# Minibinder edits against RelE

The target is the addiction module toxin RelE from Alphaproteobacteria.

Target sequence: MDEPSELHSVCELKSFRNAAFASGLDEQDISLIVDILSKNPQAGDVMQGTGGCRKLRFAKKGTGKSGGYRTITFYGGSDLPVFLLTVFGKSEKANLTKAERNKLAGLTKIITDSYRGRVVKVGTGT

Starting binder: MSLAEQMKKAAKKAKKYPIATALLKALLDLYEEFRRSSRGGSRKRRRFIEKRFKQFLKFFEDFIQ

Computed backbone of the complex, before any changes:
Amino acid sequence: MDEPSELHSVCELKSFRNAAFASGLDEQDISLIVDILSKNPQAGDVMQGTGGCRKLRFAKKGTGKSGGYRTITFYGGSDLPVFLLTVFGKSEKANLTKAERNKLAGLTKIITDSYRGRVVKVGTGT
Amino acid sequence: MSLAEQMKKAAKKAKKYPIATALLKALLDLYEEFRRSSRGGSRKRRRFIEKRFKQFLKFFEDFIQ
């Protein structure tokens, strides 16, 4: 396993960053999430009814076993960056309703309609 | 009122609905980036995509009333 892997572009929205800080995550936490997704853009569990959004669990050090976070991501294919849409603590919201999943499906359609075949560099970090 | 201002207003009204608020803020970010990245591109494509953003915002507003 000597072959270098190509990293996938990650788009972290300003609103994602703001949600992360409001939930108690810091820059190092965001960097870890970005690193995970750049190496594996399909990380997390597919959320049915969302048009391809995934829920990636993230455990911040020192928060205990039940104080984890859920990052909502969208991987639309190799021609798009993976989008970091939002994040919330498990105690804040355990599961999304069907109506909320339908909203995500609308958002993912906007992403693909707006950005297919374009280079997106919003919120790449450094 | 501009579309961006409409999105900001909707996000304030959706405040009691954390997921809806988060998605509206994400929609605003995507719209702002679309505006920046589409500068100098096709006017027809920009109008088409802007119409989709407007339709999606209306979808949210109908939900959160």
């Amino acid at each position: 396993m000597d072959e270098p892997s190509e990293l996938h572009s990650v788009c972290e929205l300003k609103s994602f960053r703001n949600a992360a800080f409001a939930s108690g995550l810091d820059e190092q936490d965001i960097s870890l999430i970005v690193d995970i997704l750049s190496k594996n853009p399909q990380a997390g569990d597919v959320m049915q009814g969302t048009g391809g959004c995934r829920k990636l669990r993230f455990a911040k050090k020192g928060t205990g076993k039940s104080g984890g976070y859920r990052t909502i991501t969208f991987y639309g294919g190799s021609d798009l960056p993976v989008f970091l849409l939002t994040v919330f603590g498990k105690s804040e919201k355990a599961n999304l309703t069907k109506a909320e999943r339908n909203k995500l499906a609308g958002l993912t359609k906007i992403i693909t309609d707006s950005y297919r075949g374009r280079v997106v560099k919003v919120g790449t970090g450094t | 009122m501009s579309l961006a201002e409409q999105m900001k207003k909707a996000a304030k009204k959706a405040k009691k609905y954390p997921i809806a608020t988060a998605l509206l803020k994400a929609l605003l970010d995507l719209y702002e980036e679309f505006r920046r990245s589409s500068r100098g591109g096709s006017r027809k494509r920009r109008r088409f995509i802007e119409k989709r953003f407007k339709q999606f915002l209306k979808f949210f507003e109908d939900f959160i009333q």

All structures and binding outcomes here are predicted, not measured.

## 1. Arg52Glu

Arg52Glu is modeled first, and it appears to impair binding. In binder helix 3, Arg52 forms a salt bridge with target Asp113 while lying near target Lys109. Glutamate reverses both charge relationships, and the variant cannot be placed reliably. In this background, losing the bridge may outweigh any attraction to the lysine.

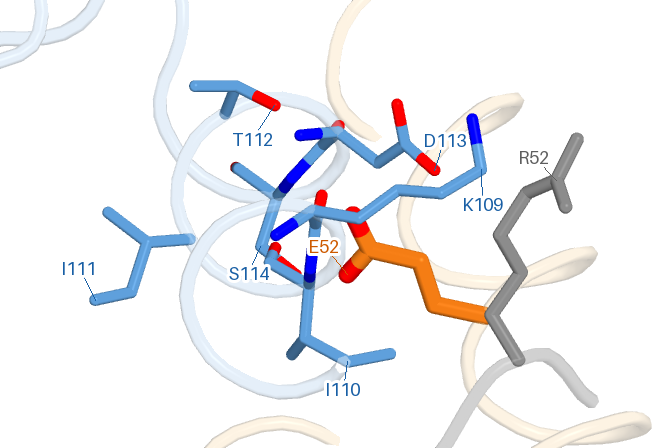
Arg52Glu overlaid on the baseline pose, with the old side chain gray, the new one orange, and target Lys109 through Ser114 blue. Dashes in these pictures mark polar contacts in a single prediction; the text goes by what most predictions agree on, which may be fewer bonds.

## 2. Phe60Met

Here Phe60Met is examined, and predicted binding is greatly enhanced. Both side chains rest against target Lys103 from helix 3, while binder Phe63 loses its contact with target Ala99. Flexible methionine may fit more comfortably, but the contacts do not explain the gain. This variant becomes the baseline.

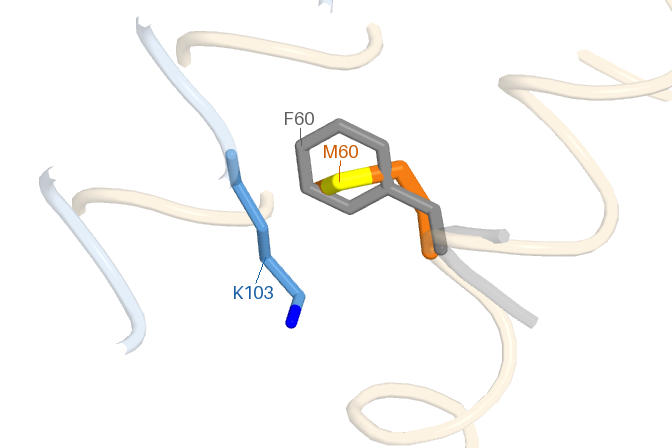
Phe60Met beside target Lys103.

## 3. Phe53Gln

If Phe53Gln is introduced, the predicted verdict is severe impairment. Phe53, in helix 3, lies against target Ile110. Polar glutamine is probably a poor cover for that hydrophobic side chain, and no dependable pose emerges. The baseline stays.

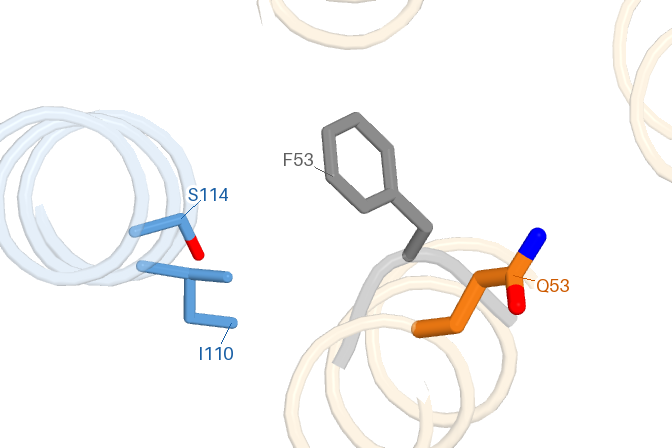
Phe53Gln with target Ile110 and Ser114.

## 4. Arg52Glu

The computed outcome of Arg52Glu, now alongside Met60, is a large loss of binding. The edit again removes the salt bridge to target Asp113 and leaves the binder's placement uncertain. An acid facing an acid, without added support elsewhere, is a plausible cause. The edit is dropped.

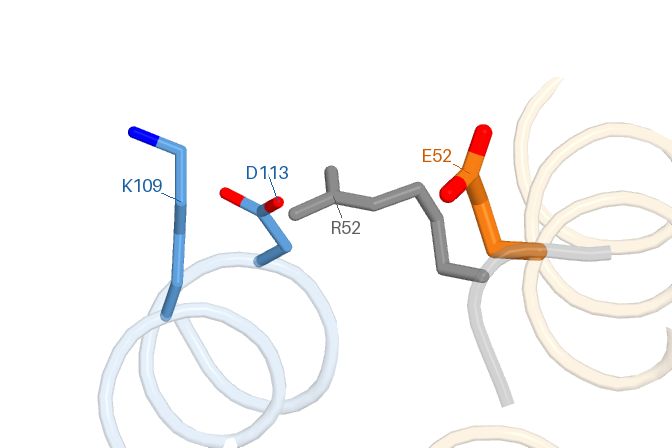
Arg52Glu overlaid on the baseline pose, with target Lys109 and Asp113.

## 5. Leu30Val

The Leu30Val variant is predicted to bind far less tightly than the baseline. From helix 2, Leu30 reaches target Leu13, Phe83, Leu107 and Ile111, and its backbone hydrogen-bonds to target Tyr115. Valine retains only Leu13 and Ile111, suggesting that it is too short to fill this hydrophobic patch. Leucine stays.

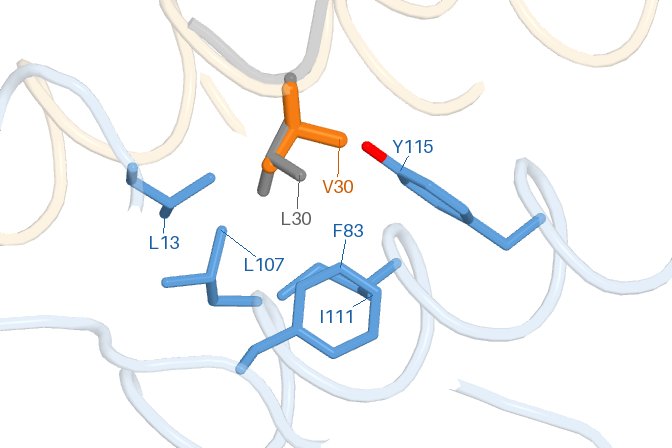
Leu30Val among target Leu13, Phe83, Leu107, Ile111 and Tyr115.

## 6. Ala26Leu + Asp29Trp + Phe56His

With Ala26Leu + Asp29Trp + Phe56His, the binder is expected to bind much less tightly. In helix 2, Ala26 only grazes the target, while Asp29 hydrogen-bonds to target Lys14 and Ser15. In helix 3, Phe56 covers target Gly106, Leu107 and Ile110. Crowding, lost hydrogen bonds or added polarity could each contribute, but the edits are not separated and the pose is unreliable. None is kept.

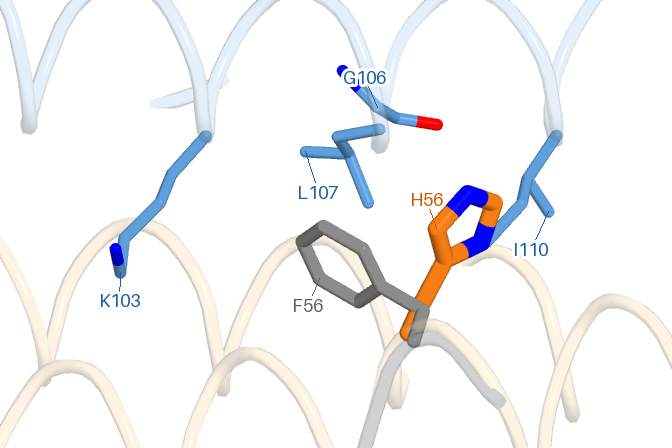
Phe56His overlaid on the baseline pose, with target Lys103, Gly106, Leu107 and Ile110.

## 7. Glu33Arg + Asp62Asn

Glu33Arg + Asp62Asn is modeled here, and it appears to weaken binding. Position 33 in helix 2 trades packing against target Tyr115 for a hydrogen bond to the backbone of target Glu12. Position 62 in helix 3 makes no lasting contact either way.

Binder Ser37 gains a hydrogen bond to target Arg118, but binder Asp29 loses its bonds to target Ser15, and binder Ile19 leaves target Leu96. Those losses may outweigh the gains. The baseline stands.

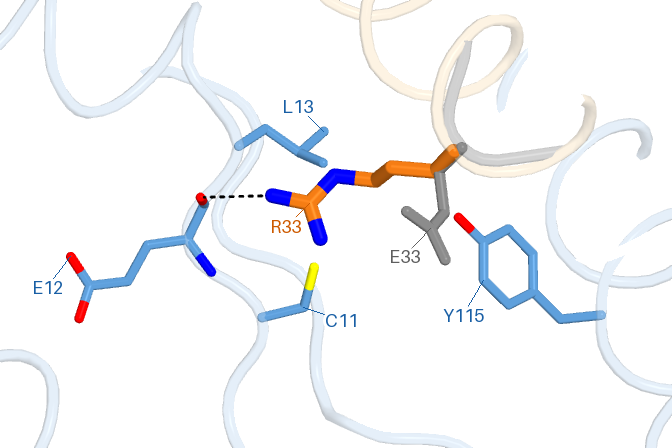
Glu33Arg with target Cys11, Glu12, Leu13 and Tyr115.

## 8. Ala20Ile + Gly41Tyr + Arg52Glu

Here Ala20Ile + Gly41Tyr + Arg52Glu is examined, and predicted binding is enhanced. Neither Ala20 in helix 2 nor Gly41 in the loop engages the target consistently. Now Ile20 meets target Lys103, while Tyr41 lies against target Arg118 and hydrogen-bonds to it and to the backbone of target Ser114.

Glu52 forms a salt bridge with target Lys109, though it sits against the like-charged target Asp113. Since Arg52Glu alone fares badly, the other edits probably compensate for it or help it settle. All three enter the baseline.

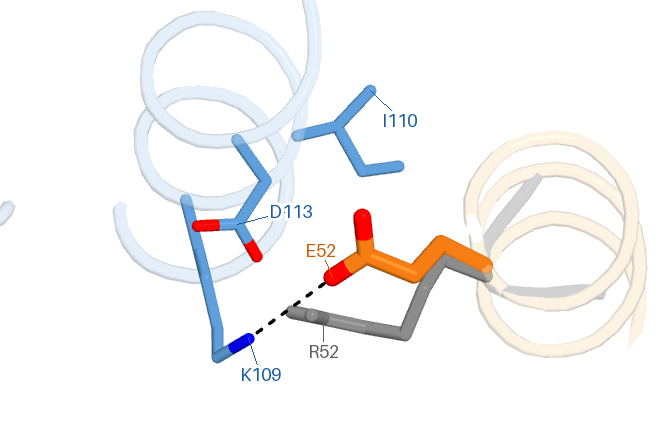
Arg52Glu with target Lys109, Ile110 and Asp113.

## 9. Ile19Thr + Lys51Arg + Phe63Tyr

If Ile19Thr + Lys51Arg + Phe63Tyr is introduced, the prediction is much weaker binding. In helix 2, Ile19 contacts target Phe88, Lys93, Leu96 and Glu100. Threonine adds a hydrogen bond to Glu100 but gives up Phe88 and Lys93.

In helix 3, position 51 remains unengaged and position 63 stays against target Lys103. Binder Phe34 gains a backbone hydrogen bond to target Tyr115. Reduced hydrophobic packing at position 19 is a likely cause, though not isolated. The baseline is unchanged.

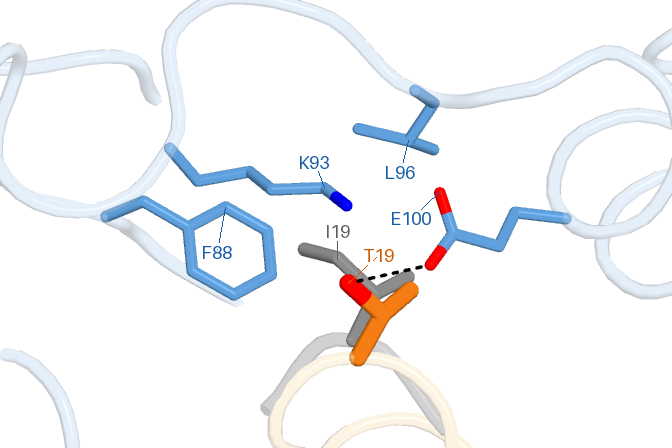
Ile19Thr with target Phe88, Lys93, Leu96 and Glu100.

## 10. Lys44Arg + Phe53Leu + Phe63Tyr

The predicted outcome of Lys44Arg + Phe53Leu + Phe63Tyr, all in helix 3, is a large loss of binding. Lys44 has no regular target partner, Phe53 contacts target Ile110, and Phe63 contacts target Lys103. The variant yields no trustworthy pose, so losing the ring at 53 and adding a hydroxyl at 63 both remain suspects. The edits are discarded.

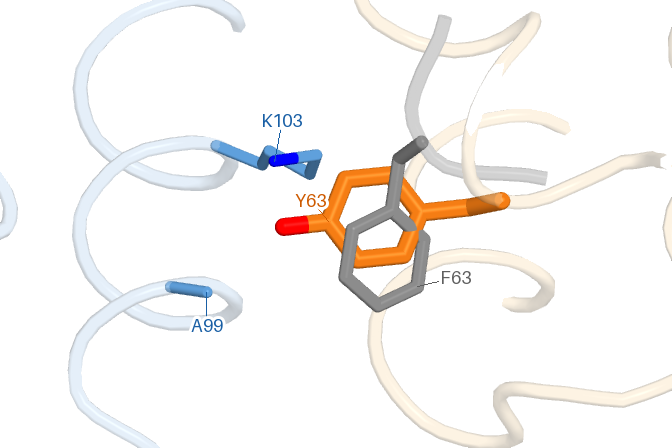
Phe63Tyr overlaid on the baseline pose, with target Ala99 and Lys103.

## 11. Phe56Leu

The Phe56Leu variant is predicted to bind more tightly than the baseline. Leucine keeps target Gly106, Leu107 and Ile110 while releasing Lys103. Binder Glu52 now reaches target Ile110 and binder Phe59 reaches target Asn102, although binder Asp29 and Leu30 lose target Leu13 and Phe83, respectively. A smaller, still hydrophobic side chain may let helix 3 seat better. The edit is carried forward.

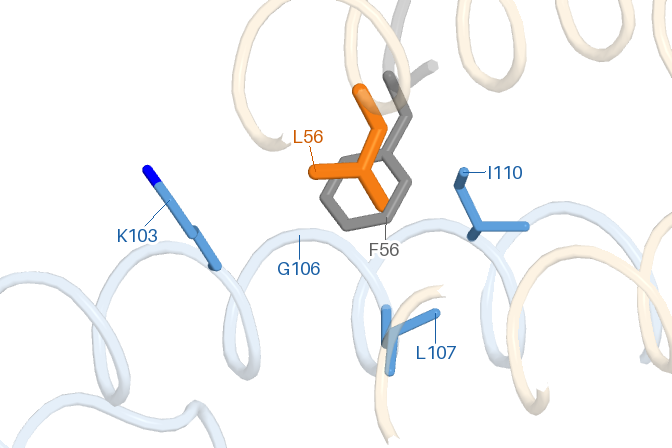
Phe56Leu with target Lys103, Gly106, Leu107 and Ile110.

## 12. Asp29Phe

With Asp29Phe, the binder is expected to bind far less tightly. Asp29 hydrogen-bonds to the backbone of target Lys14 and Ser15, and to the serine side chain. A carboxylate suits this start of a target helix, where backbone amides are typically exposed. Phenylalanine cannot make those bonds, which may explain the lack of a well-defined pose. Aspartate stays.

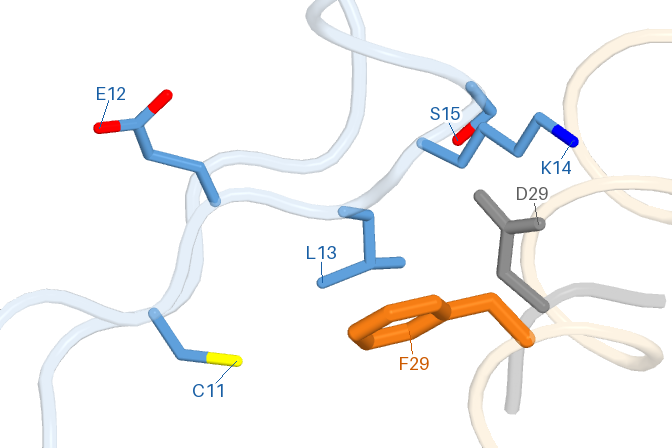
Asp29Phe beside target Cys11 through Ser15.

## 13. Glu33Asp + Gly40Ser

Glu33Asp + Gly40Ser is modeled in helix 2, and it appears to enhance binding. Glu33 only brushes target Tyr115, whereas the shorter Asp33 hydrogen-bonds to it and forms a salt bridge with target Arg118. Ser40 also touches that arginine, a contact glycine lacks, and binder Leu30 gains packing against target Tyr115. Either edit could drive the gain, and both join the baseline.

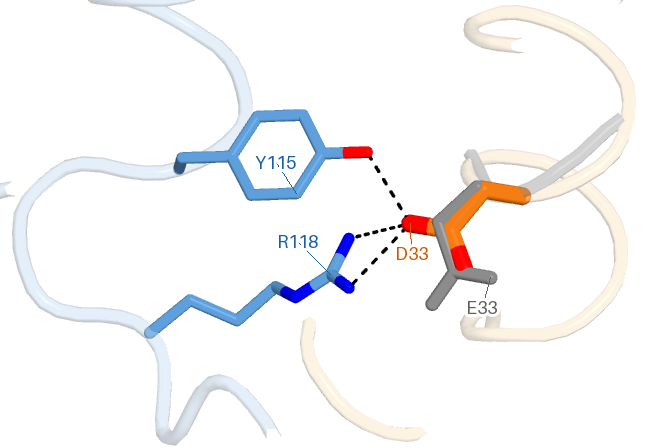
Glu33Asp with target Tyr115 and Arg118.

## 14. Leu27Phe + Phe48Gln + Phe63Val

Here Leu27Phe + Phe48Gln + Phe63Val is examined, and predicted binding is sharply diminished. Leu27 in helix 2 meets target Leu107. In helix 3, Phe48 meets target Asp113 and Phe63 meets target Ala99 and Lys103. Extra bulk at 27 or the loss of either ring could be responsible, but the variant's placement is too uncertain to tell. None is retained.

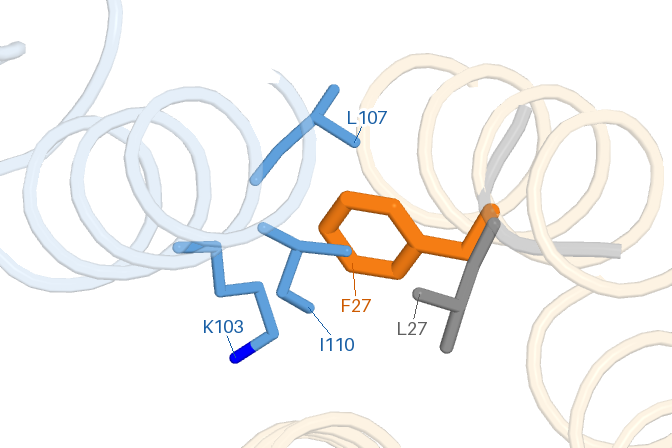
Leu27Phe with target Lys103, Leu107 and Ile110.

## 15. Arg45Met

If Arg45Met is introduced, the computed verdict is severe impairment. Arg45, early in helix 3, hydrogen-bonds to the backbone of target Asp113 and Arg116. Methionine is long but has no side-chain donor, so it probably releases an anchor near the end of the target helix. No convincing pose results, and arginine stays.

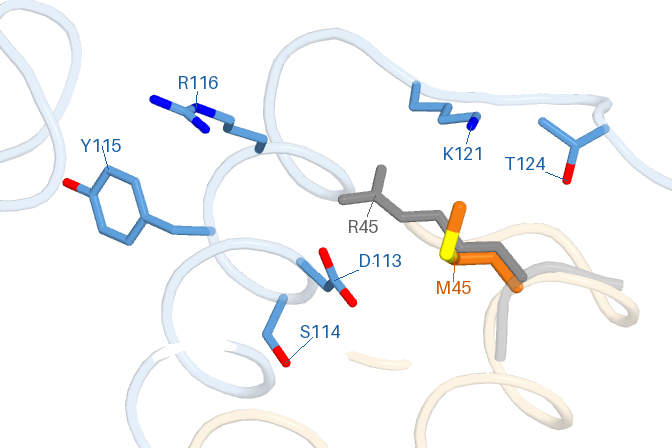
Arg45Met with target residues including Asp113, Ser114, Tyr115 and Arg116.

## 16. Lys51Arg

The predicted outcome of Lys51Arg is no real change in binding. Neither side chain holds a target contact from this helix 3 position, and the charge is conserved. This suggests that the loss in variant 9 comes from its other edits. The baseline keeps lysine.

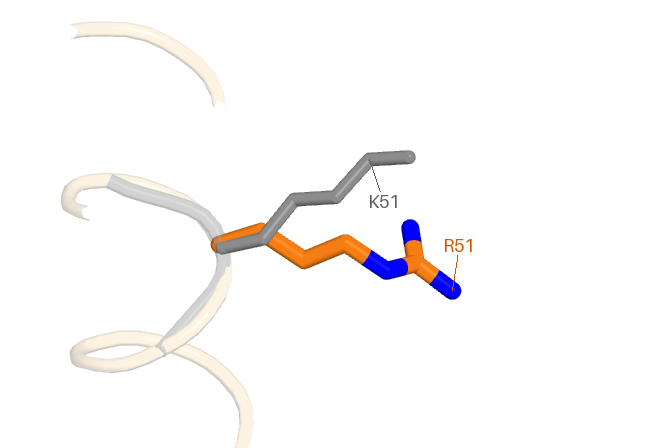
Lys51Arg, with no target residue near enough to draw.

## 17. Asp29Thr + Leu30Trp + Phe63Gln

The Asp29Thr + Leu30Trp + Phe63Gln variant is expected to bind much less tightly than the baseline. Threonine removes the carboxylate facing target Lys14 and Ser15. Tryptophan may overfill the site formed by target Leu13, Leu107, Ile111 and Tyr115, and glutamine replaces the ring against target Ala99 and Lys103. The pose is unresolved, and no single edit can be blamed. The baseline stands.

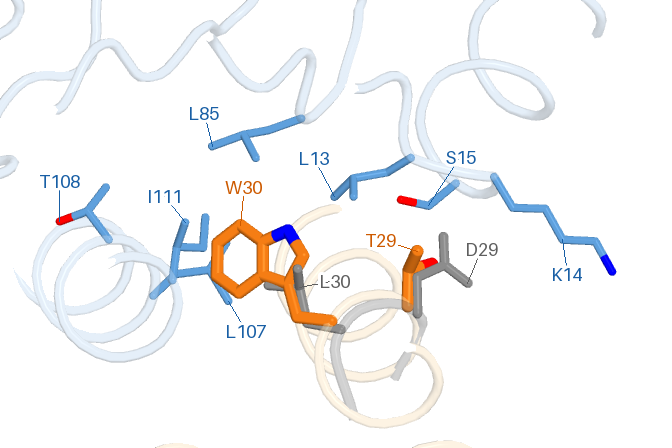
Leu30Trp + Asp29Thr overlaid on the baseline pose, with target residues including Leu13, Lys14, Ser15, Leu107 and Ile111.

## Final design

The best design is variant 13, which carries Ala20Ile + Glu33Asp + Gly40Ser + Gly41Tyr + Arg52Glu + Phe56Leu + Phe60Met. It is predicted to bind far better than the starting binder, with a confidently modeled interface.

Final binder: MSLAEQMKKAAKKAKKYPIITALLKALLDLYEDFRRSSRSYSRKRRRFIEKEFKQLLKFMEDFIQ

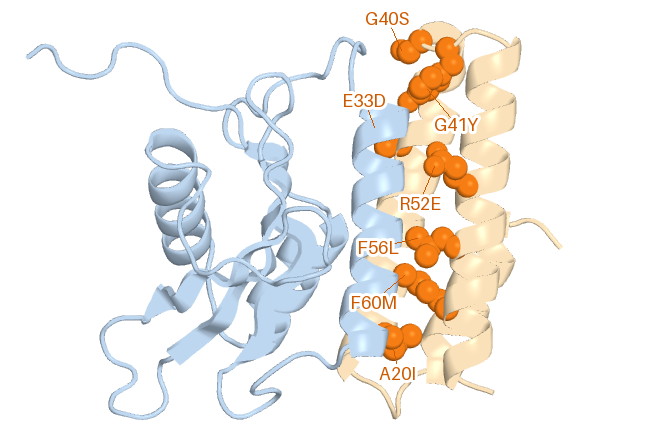
The final complex, with the target pale blue, the binder pale orange, and side chains that differ from the start as orange spheres.

## What RelE wants from a binder

The predictions favor well-sized hydrophobic side chains along the target helix spanning Ala99 to Tyr115. Single edits support leucine at binder positions 30 and 56, phenylalanine at 53 and methionine at 60. Binder Ile19, Ile20, Leu27 and Phe63 extend the packing, though their edits are tested only in combination.

They also favor polar anchors: binder Asp29 at target Lys14 and Ser15, and binder Arg45 at the backbone of target Asp113 and Arg116. Combined edits support binder Asp33, Ser40 and Tyr41 around target Ser114, Tyr115 and Arg118.

On the binder, the predictions argue against shortening Leu30, making Phe53 polar, or giving positions 29 and 45 nonpolar side chains. Arg52Glu is disfavored alone and features in a gain only alongside Ile20 and Tyr41.